# Fitting a nanobody to lambda head decoration protein D

A tyrosine on a loop near the N-terminus of bacteriophage lambda head decoration protein D offers a binder both a ring to lean on and a hydroxyl to hydrogen-bond with. Here that protein is the target, and the binder is a nanobody. Every structure below is modelled and every effect on binding is predicted from those models, not measured.

Target: MTPEFSTETYTPDRLLYSTDGIRTGEETVLGGQGVLARGTVVARDGADKLVPVDSGSGTQSVQTAVAILAADVDTSGGDVAAPLYYAGEFNEGRVSFGGTDTADTHRDAMRQRGLFLRTALPA

Starting nanobody: QVQLVESGGRLVQTGGSLRLSCAASGDTSSIDEMGWFRQAPGKEREFVAAILLLVNYAYYADSVAGRFTISRDNAKNTVALQMNSLKPEDTAIYYCAAGALESDGDLGPYWGQGTQVTVSS

The predicted pose of the binder on its target:
């Protein structure tokens, strides 16, 4: 049982660790993937459309992280343009990956592209 | 610390339009998202609209989609809420909110004092 909320509150997510070095853009996300959450690490499929990165994919380009999704995106209606982060510092606990991948799967390759995963400060 | 100042709330007629503004000051280098919430008398505060500043991406509550537009103003760390086709149920105190990045662990949210919007029938 979740405690009752007396108000709806705006709780900022903690995806961005800082604003330093942020680079942004927009690319097409492949349709038919449901809702993809802000913070999903993405790769390009064989047609240069974005999907969650997956090191186990049979498509080599899908194995390589290229960006992080900057907003929730509903792909159920087909392909959709979405905002992206191409570089910056991100809270490791707020990103997600495809397949069974983890931050350890992609940390070094992401760092080489300028996508830095940081740990949150202890509570 | 971040301070948020709302302006523009007033009495308007049903079907009218109103533009609210929110300016952030203080340690604003860490702000990555700004938005609006509202609270009607006797009701819980509800989300209205937000904008991700670095990618200029706006999103809205279903109840205001198509009628309200959030945008960055020309000034840095200032956002506006254009409210069109106002209805009596839009009557509320409108609060600006900001999400700050936490290089030092200070997250927010930060809230303004609120500005009253009253839509008369």
């Amino acid at each position: 049982m979740t405690p009752e909320f007396s108000t709806e509150t705006y709780t900022p997510d903690r995806l961005l660790y800082s604003t330093d070095g942020i680079r942004t853009g927009e690319e097409t996300v492949l349709g038919g993937q449901g809702v993809l959450a802000r913070g999903t690490v993405v790769a390009r499929d064989g047609a240069d459309k974005l999907v969650p990165v997956d090191s186990g994919s049979g498509t080599q380009s899908v194995q390589t992280a290229v960006a992080i999704l900057a907003a929730d995106v509903d792909t159920s209606g087909g392909d959709v343009a979405a905002p992206l982060y191409y570089a910056g510092e991100f809270n490791e606990g707020r990103v997600s990956f495809g397949g069974t991948d983890t931050a350890d799967t992609h940390r070094d390759a992401m760092r080489q592209r300028g996508l830095f995963l940081r740990t949150a400060l202890p509570a | 610390q971040v301070q948020l100042v709302e302006s523009g709330g007033r009495l308007v007629q049903t079907g009218g339009s109103l533009r609210l503004s929110c300016a952030a000051s203080g340690d604003t280098s860490s702000i990555d998202e700004m938005g609006w919430f509202r609270q009607a008398p006797g009701k819980e505060r509800e989300f209205v609209a937000a904008i991700l500043l670095l990618v200029n991406y706006a999103y809205y509550a279903d109840s205001v989609a198509g009628r309200f537009t959030i945008s960055r103003d020309n000034a840095k760390n200032t956002v506006a809420l254009q409210m069109n086709s106002l209805k009596p149920e839009d009557t509320a105190i409108y609060y600006c909110a900001a999400g700050a990045l936490e290089s030092d662990g200070d997250l927010g949210p930060y809230w303004g004092q609120g500005t009253q919007v009253t839509v008369s029938s």

Numbering is sequential along each chain, rather than by an antibody scheme. At the start, the binder's Glu33, Phe37, Ala97 and Trp111 surround that tyrosine, Tyr10, while its CDR2 loop reaches target Ile22, Ala71 and Pro83. Each candidate is built on the running best.

Candidate 1. Does D32L+Y57W+D106G bind more tightly than the starting design? Result: Yes, tighter binding is predicted. In CDR2, Trp57 keeps target Ala71 and Pro83 and adds Ala81 and Ala82, a nonpolar patch that plausibly suits a broader ring. In CDR1, Leu32 trades target Leu16 and a salt bridge with Arg38 for Thr19. Binder position 106 has no steady contact either way. The nanobody shifts, and all three changes carry forward, sharing the credit.

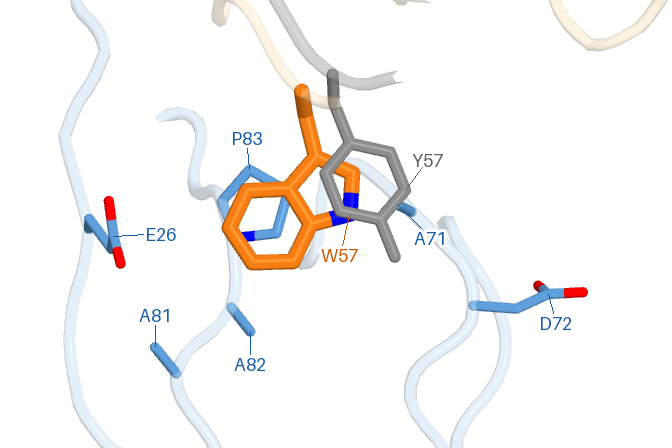
Y57W near target Ala71, Ala81, Ala82 and Pro83, with the old side chain gray, the new one orange and target residues blue. Here and below, any dashes link polar atoms that lie close in one sampled model; some don't hold up in repeat predictions, and the text doesn't count them.

Candidate 2. Does W57Y+L101R enhance binding? Result: No, it reduces predicted binding. The smaller Tyr57 gives up target Ala81 and Ala82. In CDR3, Leu101 rests against target Arg14, Leu16 and Ser18, whereas the charged Arg101 only skims that loop. Either loss could matter.

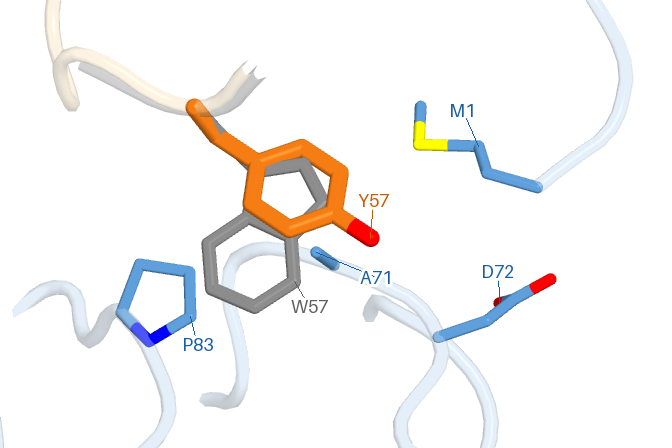
W57Y near target Ala71 and Pro83, with the old binder laid onto the new pose.

Candidate 3. Does L32F+D104S strengthen the binder's hold? Result: No, modelled binding gets much weaker. In the running best, CDR3's Asp104 forms a salt bridge with target Arg38 and hydrogen-bonds to the backbone of Leu15 and Leu16. Serine lacks that charge, and Phe32 adds bulk where leucine meets target Thr19. The variant cannot be placed reliably, however, so its contacts are unknown.

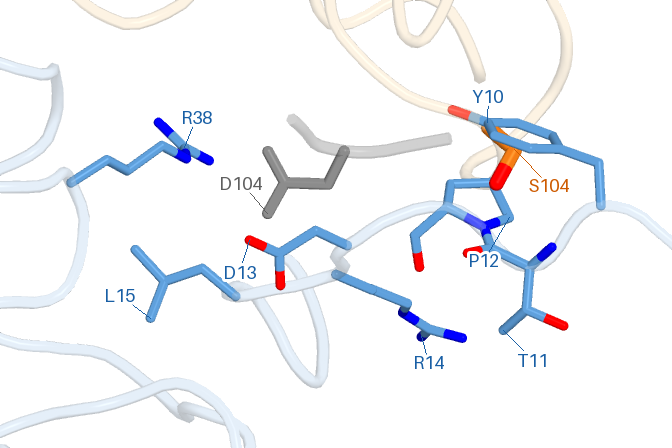
D104S near target Arg14, Leu15 and Arg38, with the variant laid onto the earlier pose.

Candidate 4. Is L52R+S103T+G105Y favourable or unfavourable for binding? Result: Strongly unfavourable, by prediction. CDR2's Leu52 only grazes target Arg38, but Arg52 presses against it, so repulsion between positive charges is a likely cost. In CDR3, positions 103 and 105 lose their faint contacts.

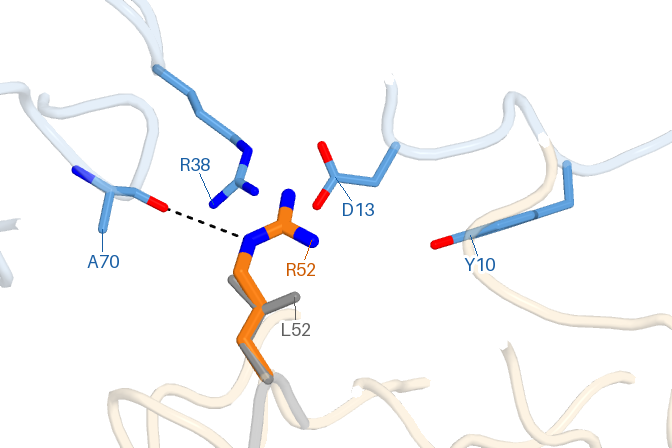
L52R near target Arg38, with the old binder laid onto the new pose.

Candidate 5. Should we expect L52I+W57A to boost binding? Result: No, expect a steep decline. Of the target patch under the tryptophan, Ala57 keeps only Ala71. The binder shifts and its Ile52 settles against target Arg38, but the new packing apparently cannot replace the ring.

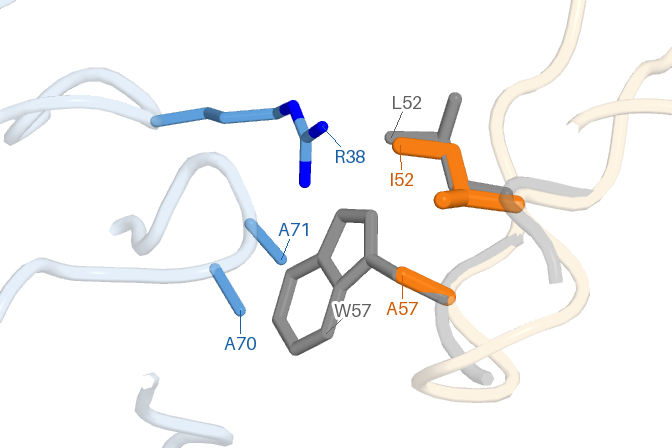
W57A and L52I near target Arg38, Ala70 and Ala71, with the old binder laid onto the new pose.

Candidate 6. Relative to the running best, is S30N+G99F a tighter or a looser binder? Result: Tighter, in the model. Where glycine has no side chain to offer, CDR3's Phe99 lies against target Tyr10 and Pro12, both good partners for an aromatic ring. Binder position 30 stays off the interface, so Phe99 is the likelier contributor, though it is not tested alone. The pose adjusts, bringing binder Tyr59 onto target Tyr10. Both changes carry forward.

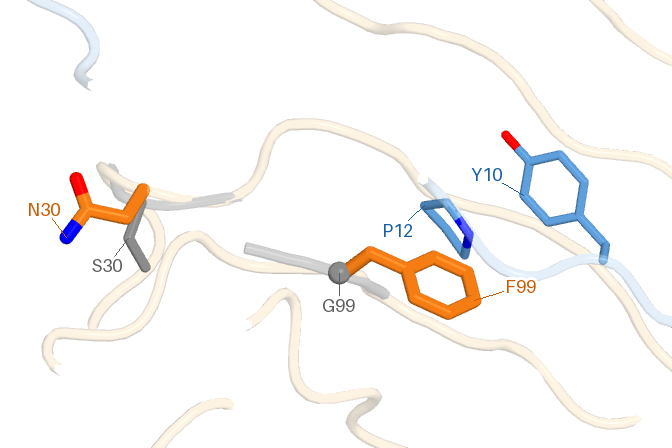
G99F and S30N with target Tyr10 and Pro12, the old binder laid onto the new pose.

Candidate 7. Does N30S+L32Y+W57Y bind more tightly than the running best? Result: No; predicted binding is far weaker. Tyr32 keeps target Leu16 and adds a hydrogen bond to the Asp13 backbone, while Ser30 stays out of contact. But Tyr57 again loses target Ala81 and Ala82, and the shifted CDR3 gives up contacts with target Pro12 and Arg14.

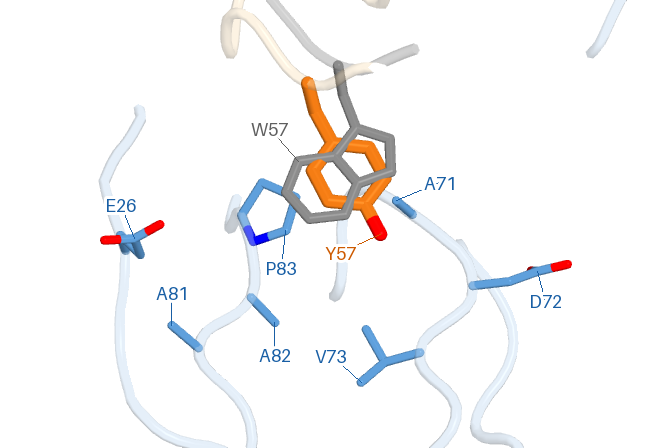
W57Y near target Ala71, Ala81, Ala82 and Pro83.

Candidate 8. Does F99K+L101M+L107W enhance binding? Result: No, computed binding drops sharply. Lys99 abandons target Tyr10 and Pro12, and Trp107 loses leucine's hold on target Pro12 and Arg14. Met101 spreads from target Ser18 to Leu16 and Thr19, seemingly poor compensation for CDR3's lost nonpolar packing.

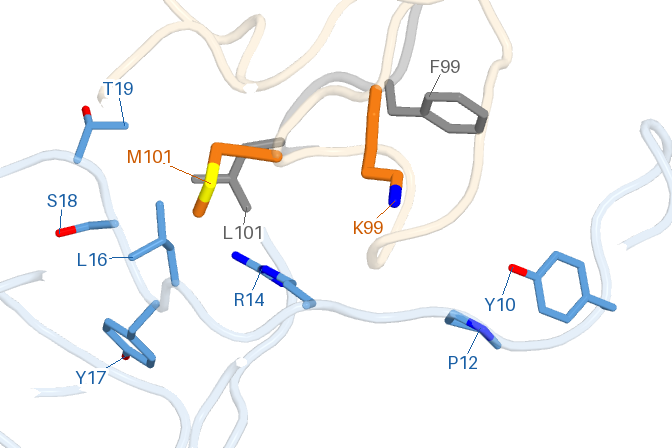
L101M and F99K near target Tyr10, Pro12, Leu16 and Ser18.

Candidate 9. Does Y59T+G106E strengthen the binder's hold? Result: No, predicted binding stays roughly where it was. CDR2's Tyr59 touches target Tyr10, Ala71 and Asp72 and hydrogen-bonds to the Asp72 backbone. Thr59 does none of this, and Glu106 merely brushes the target. The contacts do not explain why so little changes. The running best stands.

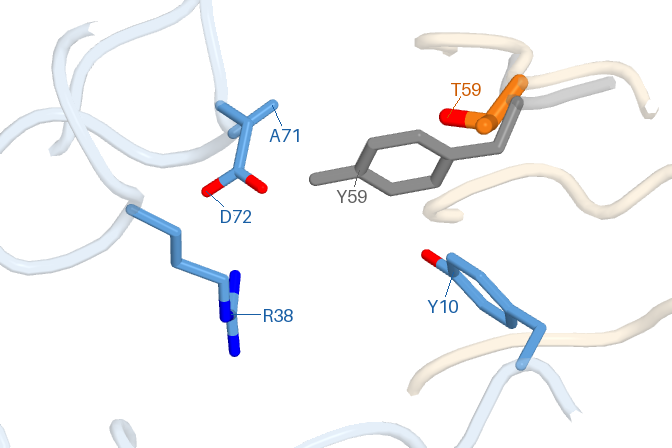
Y59T near target Tyr10, Ala71 and Asp72.

Candidate 10. Is S103R+L107W favourable or unfavourable? Result: Unfavourable, in the model. Trp107 keeps target Arg14 but loses Pro12, and Arg103 finds no steady partner. As in candidate 8, binder Glu33 loses its hydrogen bond to target Tyr10, suggesting that tryptophan's bulk at 107 disturbs the fit.

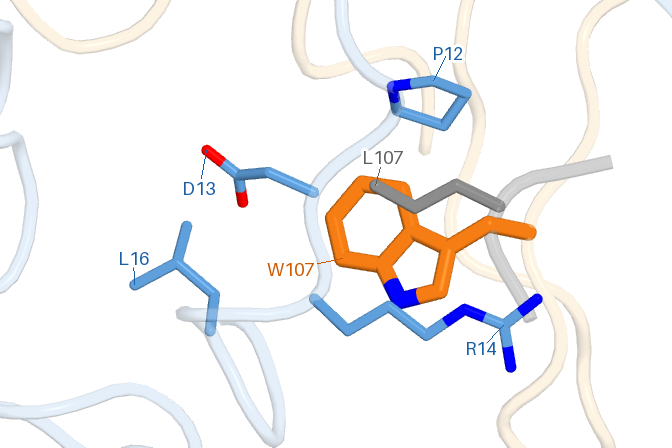
L107W near target Pro12 and Arg14.

Candidate 11. Should we expect L54F+L101S to boost binding? Result: No, expect a large decline. CDR2's Phe54 keeps target Ile22 and adds Thr19, and Ser101 still meets target Ser18, so local contacts explain little. The cost may lie in the altered pose, which separates binder Leu52, Tyr59 and Gly105 from their packing or bonding partners, target Ala71, Tyr10 and Arg14.

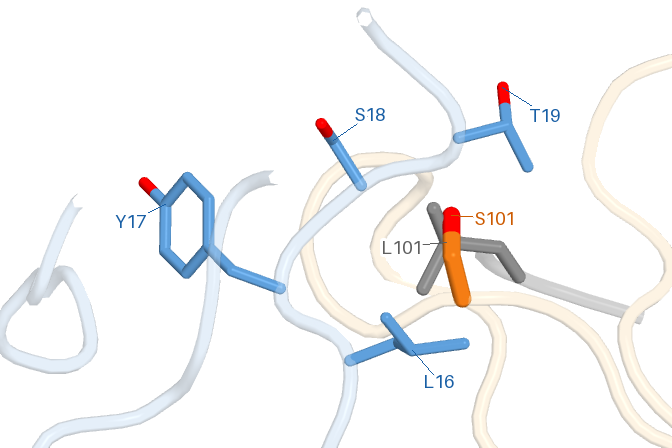
L101S near target Leu16, Tyr17, Ser18 and Thr19.

Candidate 12. Is F99W+G105S+L107G a tighter or a looser binder than the running best? Result: Looser, by prediction. Trp99 still covers target Tyr10 and Pro12. However, Ser105 loses the backbone hydrogen bond to target Arg14, and Gly107 has no side chain to lay against Pro12 and Arg14. A new salt bridge from binder Glu102 to that arginine apparently falls short.

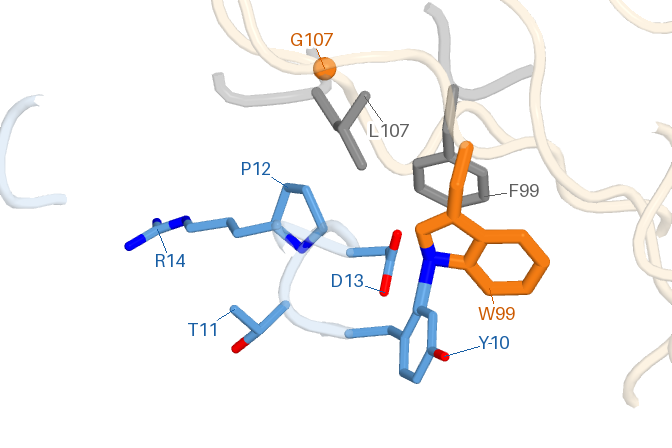
F99W and L107G near target Tyr10, Pro12 and Arg14.

Candidate 13. Does E33F+D104E bind more tightly than the running best? Result: No; modelled binding is much weaker. CDR1's Phe33 still touches target Pro12 but cannot make glutamate's hydrogen bond to Tyr10. Binder position 104, by now peripheral, picks up target Ala123. With the pose steady, the missing bond is a reasonable suspect.

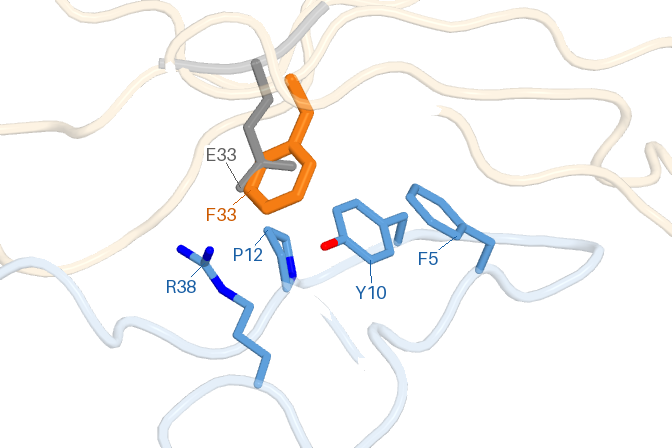
E33F near target Tyr10 and Pro12.

Candidate 14. Does E33A+G105V+L107I enhance binding? Result: No, it greatly reduces predicted binding. Ala33 loses the hydrogen bond to target Tyr10, Val105 loses the one to target Arg14, and Ile107 slips off target Pro12 and Arg14. The binder moves onto target Phe5. Valine, like serine earlier, may disfavour a backbone shape that glycine allows.

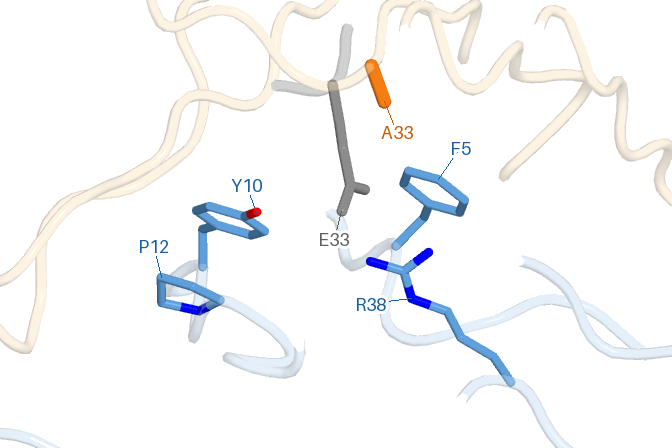
E33A near target Phe5, Tyr10 and Pro12.

Candidate 15. Does L52V+L54V strengthen the binder's hold? Result: No, computed binding gets far weaker. Val54 keeps target Ile22 and adds Tyr85, but Val52 no longer reaches target Ala71. Binder Trp57 also loses target Ala82, and binder Glu33 ends up near the like-charged target Asp13. Shortening these CDR2 side chains may upset their neighbours.

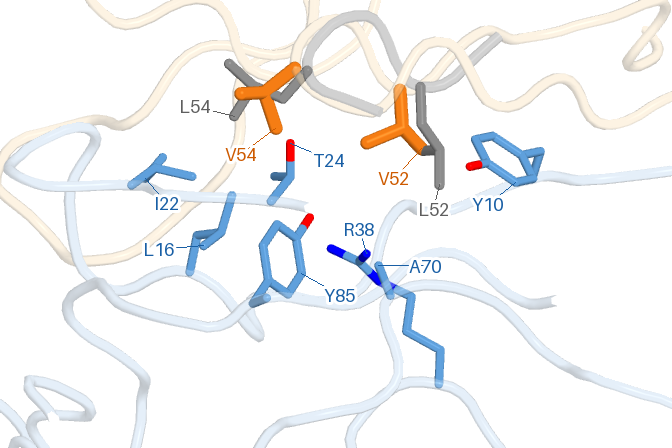
L54V and L52V near target Ile22, Arg38 and Tyr85.

Candidate 16. Is L54Y+Y59M favourable or unfavourable? Result: Favourable, by prediction. Tyr54 keeps target Ile22, adds Thr19 and hydrogen-bonds through its own backbone to Thr24. A ring with a polar tip may suit this partly polar surface, though neither it nor Phe54 is tested alone. Met59 keeps only target Tyr10, consistent with candidate 9's hint that Tyr59's contacts are dispensable. Both changes carry forward.

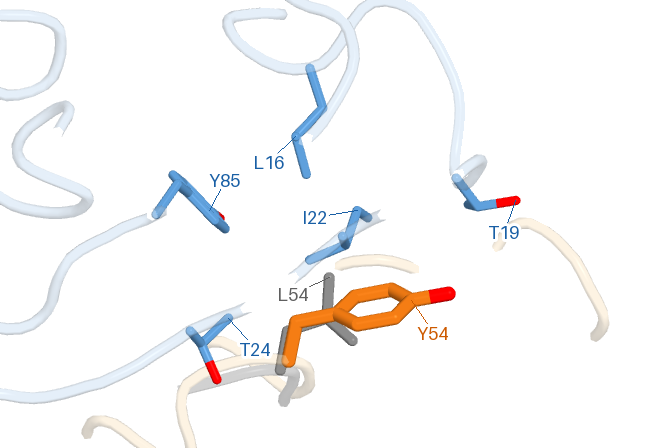
L54Y near target Thr19, Ile22 and Thr24.

Candidate 17. Is Y54E+E102L a tighter or a looser binder than the running best? Result: Looser, in the model. Charged and lacking a ring, Glu54 gives up target Thr19 and Ile22 and the bond to Thr24. In CDR3, Leu102 loses a backbone hydrogen bond to target Arg14. Both losses may contribute.

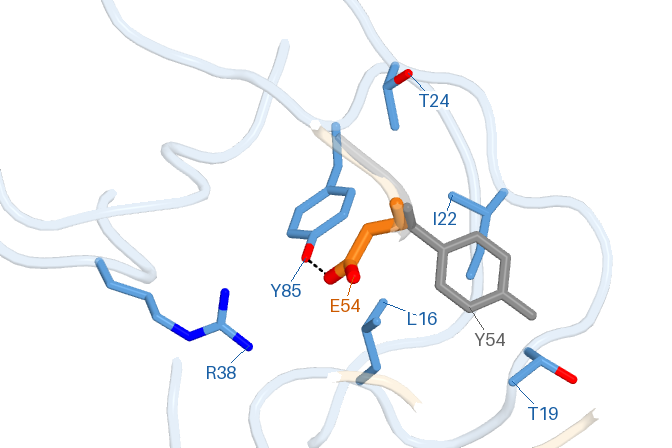
Y54E near target Thr19, Ile22, Thr24 and Tyr85.

The overall best is candidate 16, which carries S30N+D32L+L54Y+Y57W+Y59M+G99F+D106G and is predicted to bind far better than the start.

Final nanobody: QVQLVESGGRLVQTGGSLRLSCAASGDTSNILEMGWFRQAPGKEREFVAAILLYVNWAMYADSVAGRFTISRDNAKNTVALQMNSLKPEDTAIYYCAAFALESDGGLGPYWGQGTQVTVSS

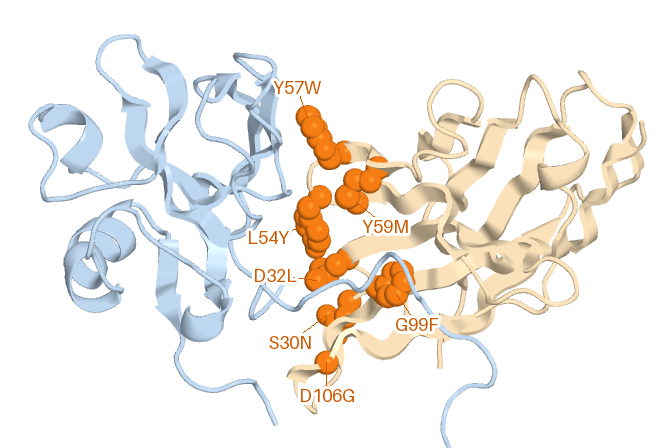
The final complex, with the target pale blue, the binder pale orange and side chains that differ from the start as orange spheres.

So what does this target want? Because changes come in groups, each preference is an inference. Around target Tyr10 and Pro12, the predictions favour a binder with hydrogen-bonding Glu33 and an aromatic ring at 99, supported by Phe47, Ala50 and the more tolerant position 59. Along the target loop from Pro12 to Ser18, they favour leucines at binder positions 32, 101 and 107, with the backbones of Glu102 and Gly105 bonding to target Arg14. In CDR2, they favour Tyr54 over target Thr19 and Ile22, and a broad Trp57 on target Ala82 and Pro83, with the unchanged, nonpolar Val55 packed alongside.

The predictions argue against a positive charge at binder position 52 beside target Arg38, smaller side chains at 57, shortening 52 and 54 together, and replacing the binder's Glu33, Gly105 or Leu107.